The target is a halobacterial output domain-containing protein from Mycobacteriales.

Target sequence, possibly one domain of the protein: MTTQDDWAPDACTLPTSERPLRIAAFSDLFGHVLRWTRSETTRLDLVLPSDIESAARDLAGRESECCSFFTFTFEVADDHLVMHICVPTSQVVVLDAIETRVSS

Starting nanobody, numbered sequentially along the chain: QWQLVESGGGLVQAGGSLRLSCTASGFTFSTSAMGWYRQTAGNEREWVAWINSRGYTLYADSVKGRFTISRDNAKNTVYLQMNSLKPEDTAVYYCAALPFGRGYDPNSKYWGQGTPVTVSS

Predicted starting complex, target first:
């Protein structure tokens, strides 16, 4: 998978929560969440235990390959990891779906 | 106004046990992750254990196998059962909460006032 220039392809229109292959990985991640926050309409933060950093980074990498509208960044602290999930305004419904799943 | 109140600390001989409690109010306990930290004089607080709202637990290596974190949502209380205590476990123990939602800083915590534990040799 490669890109030909600096612009990203059009954003994927199918939310990750609708794909069977990713539902199990996200559900496992959500079972470990310590806290979620919605710092902005386009930004959801997941506070995670430090022992799942590899799994969280792997999922973020795979989602970025499939759905270019995600931007994942990580903030590492001594006792936890913060995963920042950002989307364009046009994809806010995807973050709303993730927020609902992590809340349930 | 939120509140976290720890209790159960005291003096105990090495090899002994203590159970700490932390009772919460002023925020939704059942959906919040809870944790324990400890601090010796002149040092930063050291993380001891987490328990999330779904019951997932994680422990610092120094206490793994000896300490157990648990929660009782009906009582808004988190516990730390401390077994096989060592003099190195001497510290002030603090309860911490990670409330969730919109508008929170993802790194912020609610802190209790602390309960001292002394383990004598």
């Amino acid at each position: 998978m490669t890109t030909q220039d600096d612009w990203a392809p059009d954003a994927c229109t199918l939310p990750t929560s609708e794909r069977p292959l990713r539902i199990a990985a996200f559900s496992d991640l959500f079972g470990h969440v310590l806290r979620w926050t919605r710092s902005e309409t386009t930004r959801l933060d997941l506070v995670l235990p430090s022992d799942i950093e590899s799994a969280a980074r792997d999922l973020a990498g795979r989602e970025s390959e499939c759905c270019s509208f995600f931007t994942f960044t990580f903030e590492v602290a001594d006792d936890h990891l913060v995963m920042h999930i950002c989307v364009p305004t046009s994809q806010v419904v995807v973050l709303d779906a993730i927020e609902t799943r992590v809340s349930s | 106004q939120w509140q976290l109140v720890e209790s159960g600390g005291g003096l105990v001989q090495a090899g002994g046990s203590l159970r700490l409690s932390c009772t919460a109010s002023g925020f939704t306990f059942s959906t919040s992750a809870m944790g324990w930290y400890r601090q010796t004089a002149g040092n930063e607080r050291e993380w001891v254990a987490w328990i999330n709202s779904r019951g997932y637990t994680l422990y610092a290596d120094s206490v793994k196998g000896r300490f157990t974190i648990s929660r009782d949502n009906a009582k808004n209380t988190v516990y730390l059962q401390m077994n096989s205590l060592k003099p190195e476990d001497t510290a002030v123990y603090y309860c911490a909460a990670l409330p969730f939602g919109r508008g929170y800083d993802p790194n912020s915590k609610y802190w209790g006032q602390g309960t001292p534990v002394t383990v004598s040799s």

The structures and binding effects described here, however plausible, are computed predictions and have not been measured.

## Round 1: N52L

Replacing Asn52 in the binder's CDR2 with leucine is predicted to weaken binding greatly. The asparagine hydrogen-bonds to the target's backbone at Gly31 and Val33 while resting against target Leu34. Leucine is similar in size but has no amide with which to make those bonds. The variant cannot be placed reliably on the target, so their loss is an inferred cause.

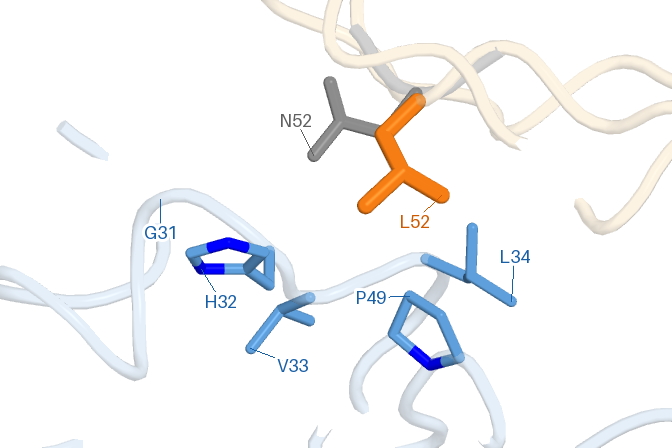
N52L laid onto the earlier design's pose, with the old side chain in gray, the new one in orange and target residues, including Gly31, Val33 and Leu34, in blue. These views use one predicted model apiece and draw its polar contacts as dashes; the discussion ignores those that don't recur across predictions.

## Round 2: R102S

The CDR3 replacement R102S comes out far behind the starting design in the prediction. Binder Arg102 forms a salt bridge with target Glu99 and lies against target Arg38, despite their like charges. Serine is short and neutral, and probably supplies neither the charge pairing nor the packing, although there is no dependable model of the new complex to confirm this.

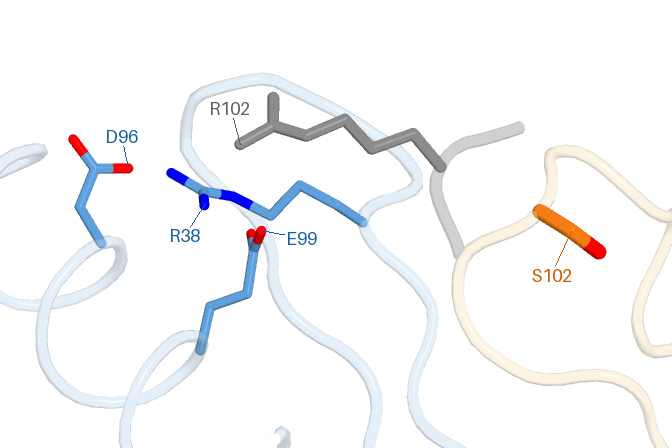
R102S superimposed on the earlier design's pose, with target Arg38, Asp96 and Glu99.

## Round 3: N52Y

With N52Y, predicted binding is sharply reduced, and the binder's position becomes uncertain. Unlike leucine, tyrosine can form hydrogen bonds, but its hydroxyl sits at the far end of a bulky ring. Together, the two replacements suggest that the target's backbone at Gly31 and Val33 is best met by a compact polar group.

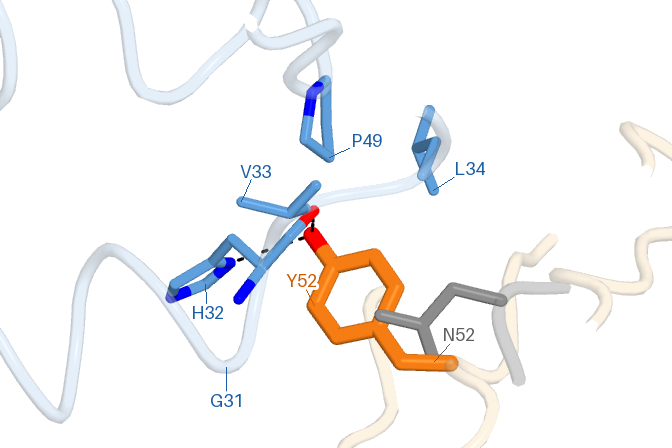
N52Y beside the target stretch from Gly31 to Leu34, with target Pro49.

## Round 4: Y56T and S108N

The variant combining Y56T in CDR2 with S108N in CDR3 is far inferior by the score. In the starting design, Tyr56 contacts target His32 and Pro49 and hydrogen-bonds to target Asp51, while Ser108 bonds to target Arg35 through both backbone and side chain. Threonine lacks the ring's reach, and asparagine may crowd the space that serine fits. With two simultaneous changes and no reliable structure, the loss cannot be assigned to either.

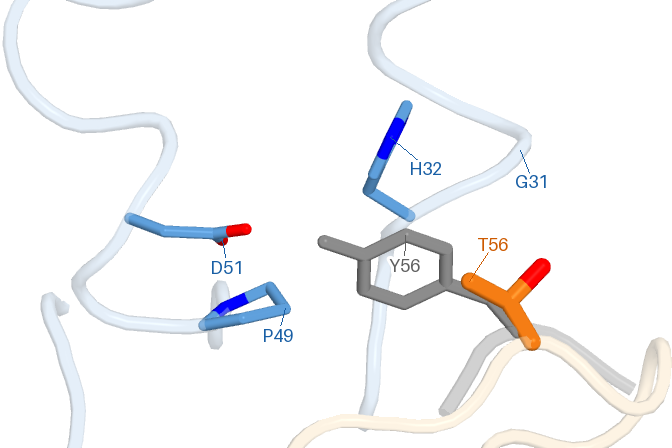
Y56T laid onto the earlier design's pose, with target Gly31, His32, Pro49 and Asp51.

## Round 5: S108P

S108P is predicted to weaken binding severely, and yields no trustworthy arrangement of the complex. Proline removes the hydroxyl that binder Ser108 offers to target Arg35. Its ring also restricts the main chain, which could disturb the backbone bond to the same arginine.

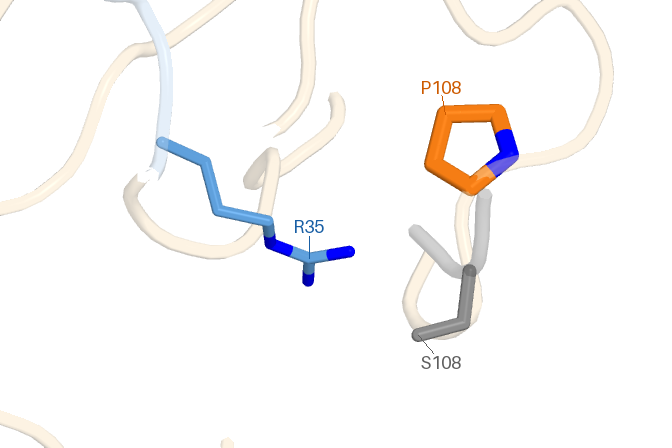
S108P and target Arg35, with the variant placed on the earlier design's pose.

## Round 6: G101W

Tryptophan in place of Gly101 leaves the design far behind in the prediction. This CDR3 glycine pairs its backbone with that of Trp36 and Arg38 in a target strand. Such pairing requires a close approach, which glycine permits because it has no side chain and can adopt unusual backbone angles. A large indole plausibly obstructs it, though the variant's placement is too uncertain to show a clash.

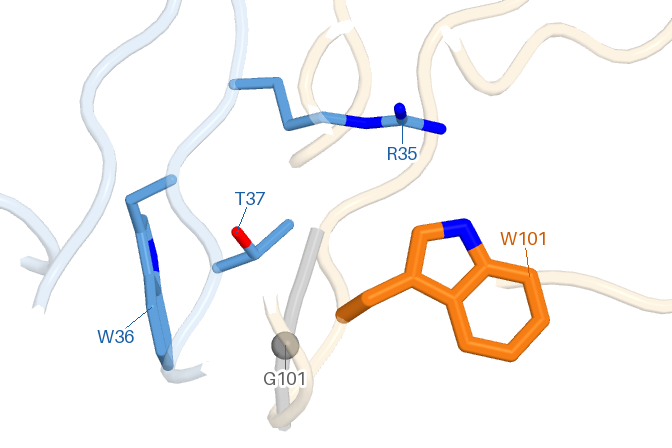
G101W overlaid on the earlier design's pose, with target Arg35, Trp36 and Thr37.

## Round 7: P99E

Predicted binding is greatly reduced by P99E, so the starting design remains the best design so far. Binder Pro99 hydrogen-bonds to target Arg35 through its backbone. A glutamate near an arginine might seem attractive, but no credible complex emerges. One reading is that proline's rigidity holds this part of CDR3 in shape and is worth more than a possible charge pair.

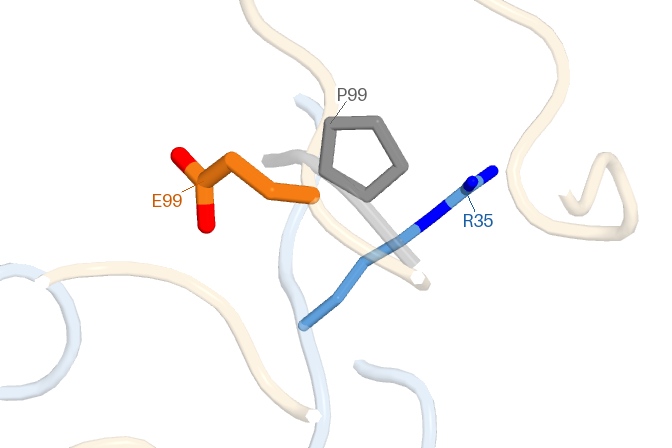
P99E shown with target Arg35.

## Round 8: R54H

R54H leaves predicted binding essentially unchanged and is not carried forward. Arg54, in CDR2, rests on target Gly31 and hydrogen-bonds to the target's backbone at Val102 and Ser104. The shorter histidine keeps the Gly31 contact and gives up the bonds. They seem to contribute little, perhaps because a flexible side chain reaching toward the end of the target chain is almost as well satisfied by water.

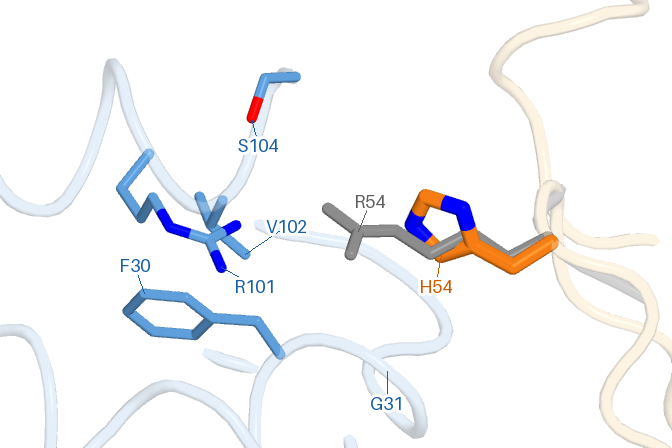
R54H with target Phe30, Gly31, Arg101, Val102 and Ser104.

## Round 9: F100M

The CDR3 replacement F100M is predicted to strengthen binding, and this variant becomes the best design so far. Methionine lies against target Arg35 and Trp36, just as phenylalanine does, while the backbone bond between binder Gly101 and target Arg38 disappears from the model. These contacts do not explain the gain. A flexible, unbranched side chain may simply fit this surface more easily than a rigid ring.

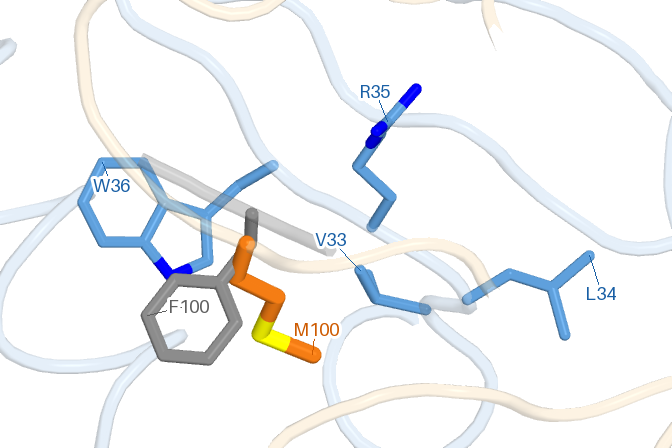
F100M alongside target Val33, Leu34, Arg35 and Trp36.

## Round 10: W50N and R102Y

Adding W50N and R102Y to the Met100 design gives a variant that is far inferior by the score. Trp50, in CDR2, covers target Leu34 and hydrogen-bonds to the backbone of target Asp79, whereas Asn50 only grazes Leu34. Arg102 here forms salt bridges with both Asp96 and Glu99 on a target helix, whereas neutral Tyr102 merely brushes target Trp36.

The disruption spreads: binder Pro99 loses its bond to target Arg35, and binder Tyr104 parts from target Thr37. Lost hydrophobic cover and lost charge pairing may both contribute, but their shares cannot be separated.

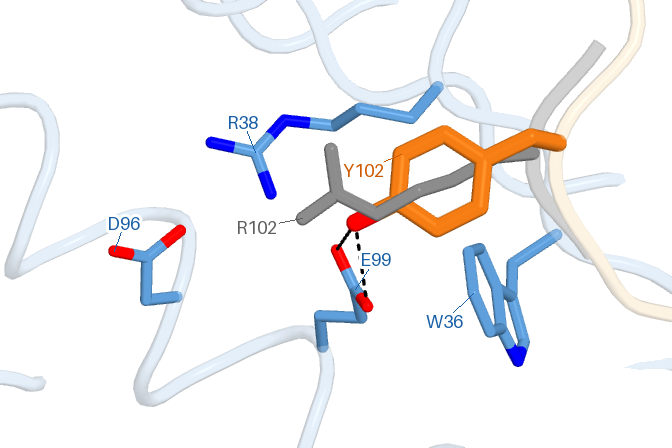
R102Y with target Trp36, Arg38, Asp96 and Glu99.

## Round 11: P106W

P106W falls far behind the Met100 design in the prediction. Binder Pro106 sits against target Asp45 and Val82, and its backbone hydrogen-bonds to target Arg35. Tryptophan offers more hydrophobic surface, but it also needs much more room and removes a constraint on CDR3. Either effect could be responsible, since the variant has no well-defined position on the target.

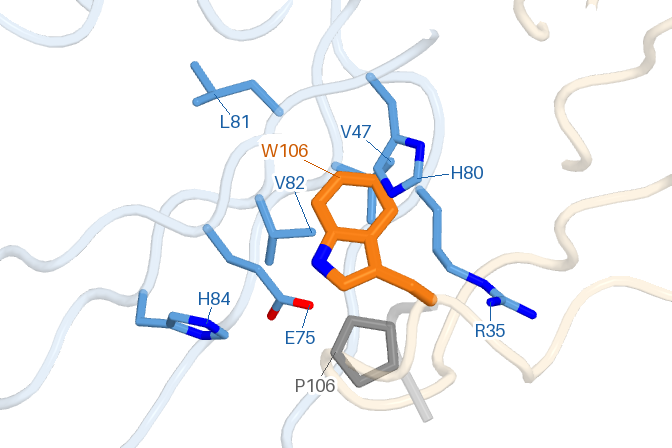
P106W laid onto the earlier design's pose, among target residues including Arg35, Val47, Glu75, His80 and Val82.

## Round 12: Y56R

Y56R is predicted to weaken binding and is set aside. In the Met100 design, Tyr56 makes only glancing contact with target Gly31. Arginine does more locally, hydrogen-bonding to the Gly31 backbone and both bonding to and leaning on target His32.

Elsewhere, however, binder Trp50 loses its bond to target Asp79, binder Leu58 separates from target Asp51, and binder Leu98 leaves target Leu34. The new bonds appear to come at the expense of the wider fit, which is why a replacement must be judged across the whole interface.

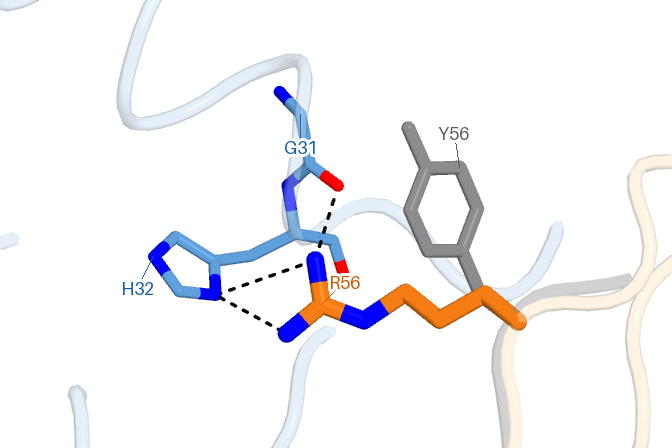
Y56R with target Gly31 and His32, the old binder laid onto the new pose.

## Round 13: L58Y

Predicted binding is improved by L58Y, which joins F100M in the best design so far. Leu58, in CDR2, contacts target Pro49 and Asp51. Tyrosine keeps Pro49, exchanges Asp51 for target Leu34 and adds a hydrogen bond to target His32. Its mixed character probably suits the site, with a ring for the two nonpolar side chains and a hydroxyl for the histidine.

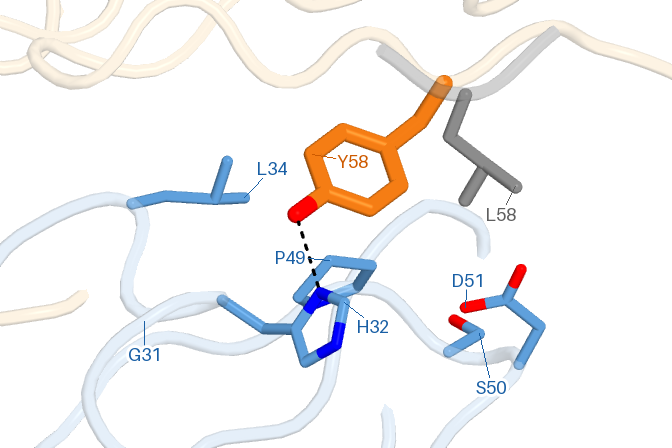
L58Y among target residues including His32, Leu34, Pro49 and Asp51.

## Round 14: L98E

Against the design carrying Tyr58 and Met100, L98E is greatly inferior by the score. Leu98, in CDR3, nestles against target Leu34 and Arg35. Glutamate could in principle pair with the arginine, yet no convincing bound structure results. The likely difficulty is that a carboxylate must shed water to occupy this spot and is a poor partner for the target's leucine.

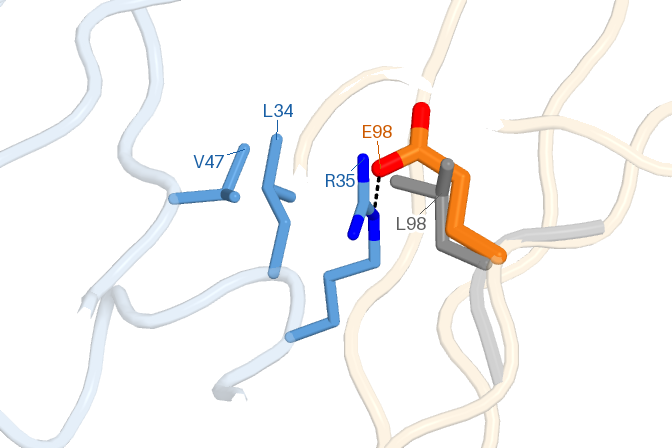
L98E with target Leu34, Arg35 and Val47.

## Round 15: Y56H

Y56H comes out about level in the prediction, and tyrosine is retained. With Tyr58 present, binder Tyr56 lies against target Gly31 and His32. Histidine keeps the Gly31 contact and hydrogen-bonds to its backbone, but no longer engages His32, and binder Tyr58 loses contact with target Leu34. As with arginine at this position, a local bond accompanies lost packing nearby, and here the two seem to cancel.

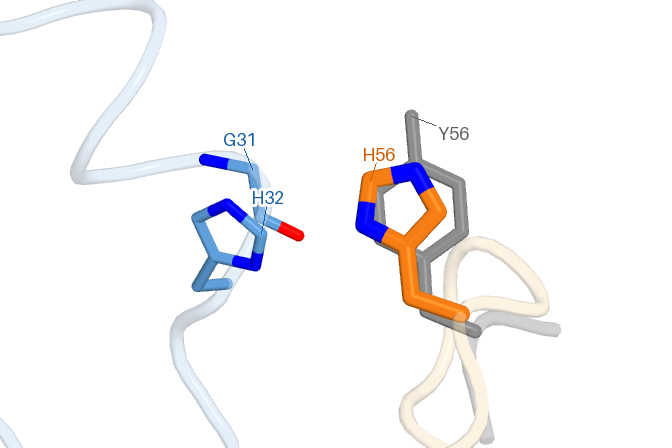
Y56H next to target Gly31 and His32.

## Round 16: G101S

With G101S, predicted binding is reduced, so glycine stays. The backbone bonds from binder Gly101 to target Trp36 and Arg38, both present in the best design so far, vanish, and serine makes no lasting contact. Neighboring Arg102 also loses its packing with target Arg38 and its salt bridge to target Glu99. A new bond from binder Arg54 to the backbone of target Arg101 evidently does not compensate. Since both a small and a large side chain fare worse, the loop probably depends on the shape or close approach that glycine allows.

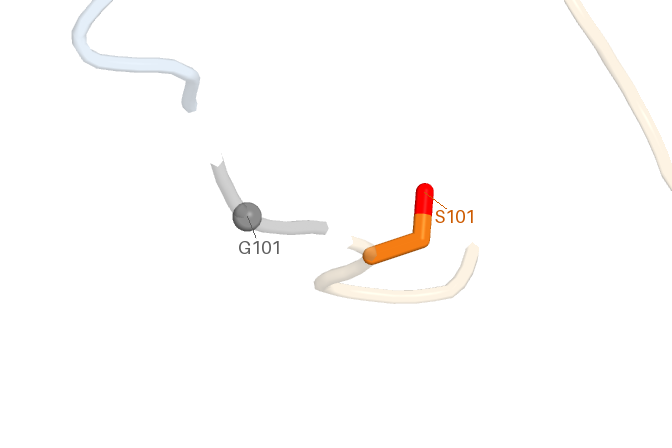
G101S with the old binder laid onto the new pose and no target residue near enough to be drawn.

## Round 17: L98G

L98G is predicted to weaken binding drastically, and leaves the binding geometry unresolved. Glycine removes the side chain that meets target Leu34 and Arg35 without introducing a charge. Unwanted charge is therefore unlikely to be the whole explanation for L98E. The leucine's nonpolar bulk seems to matter in itself, although glycine may also loosen the loop.

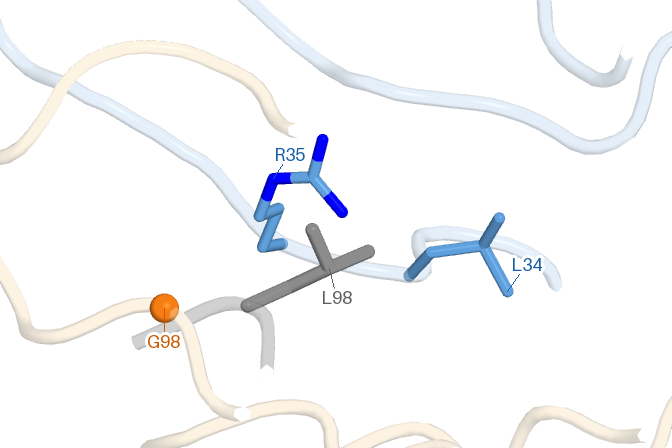
L98G with target Leu34 and Arg35.

## Round 18: M100N and Y104N

The CDR3 pair M100N and Y104N comes out ahead in the prediction, and both replacements enter the best design so far. Met100 lies against target Arg35 and Trp36. Asn100 gives up the first contact, keeps the second and adds a hydrogen bond to the Trp36 backbone. At binder position 104, asparagine rests on target Thr37 as tyrosine does.

An amide is a good partner for the exposed backbone of a strand, so the new bond is a plausible contributor. Neither replacement is tested alone, however, and the gain belongs to the pair.

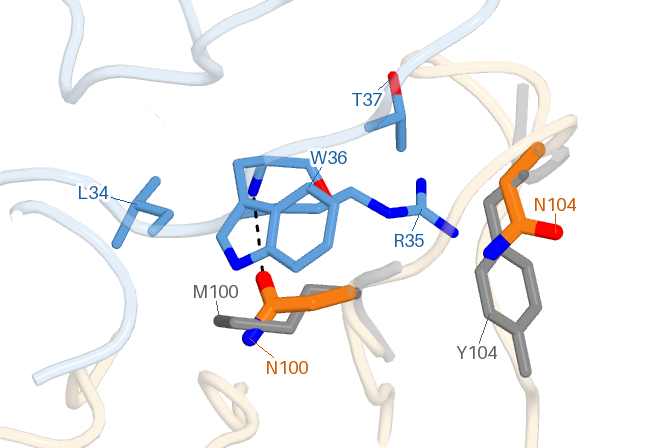
M100N and Y104N along target Leu34, Arg35, Trp36 and Thr37.

## Round 19: L98D

L98D is far inferior by the score to the best design so far and is not kept. Aspartate is short and charged, poorly suited to reproducing the packing of binder Leu98 against target Leu34 and Arg35, and the variant gives no reliable complex. Glutamate, glycine and aspartate all take away hydrophobic surface, which is the simplest inference covering all three results.

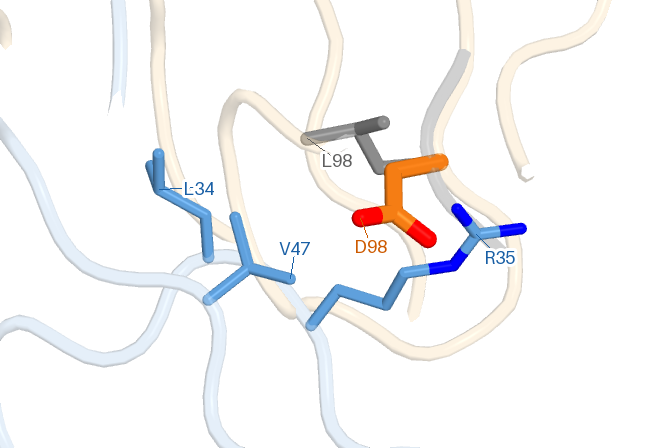
L98D superimposed on the earlier design's pose, with target Leu34, Arg35 and Val47.

## The design and its interface

The best design overall is that of round 18, which differs from the start by L58Y, F100N and Y104N. It comes out far ahead of the starting design in the prediction, and its interface is modelled with confidence.

Final sequence: QWQLVESGGGLVQAGGSLRLSCTASGFTFSTSAMGWYRQTAGNEREWVAWINSRGYTYYADSVKGRFTISRDNAKNTVYLQMNSLKPEDTAVYYCAALPNGRGNDPNSKYWGQGTPVTVSS

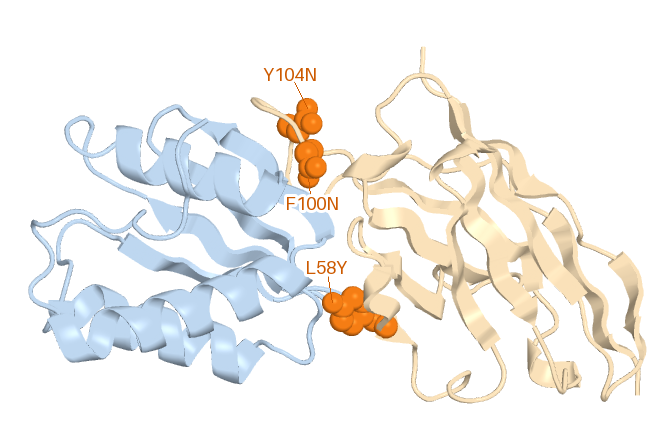
The whole final complex, with the target in pale blue, the binder in pale orange and the side chains that differ from the start as orange spheres.

The predictions favor a binder that surrounds target Leu34 and follows the strand from Arg35 to Arg38. Binder Ala33, Trp50, Asn52, Tyr58 and Leu98 gather around that leucine. The preferred side chains are hydrophobic at 98, a compact amide at 52 and a hydrogen-bonding aromatic at 58. Along the strand, much of the recognition comes from the CDR3 backbone: Pro99, Asp105, Pro106 and Ser108 bond to target Arg35, while Gly101 and Gly103 pair with the target's main chain. Prolines at 99 and 106, glycine at 101 and serine at 108 outperform the alternatives tried, and asparagines at 100 and 104 are favored as a pair.

Around this center, a long, positive side chain at binder position 102 appears to suit target Asp96 and Glu99. Framework Tyr37 and Trp47 meet target Asp79, and binder Asn107 bonds to target Glu75 and His80, though these positions are untested. Binder positions 54 and 56 each accept histidine with little predicted change.

The predictions disfavor acidic residues at binder positions 98 and 99 despite the nearby target arginine, as well as removing the side chain at 98, adding bulk at 101 or 106, and giving up the arginine at 102. They favor an extra hydrogen bond only where the packing around target Leu34 and the backbone pairing along the strand stay intact.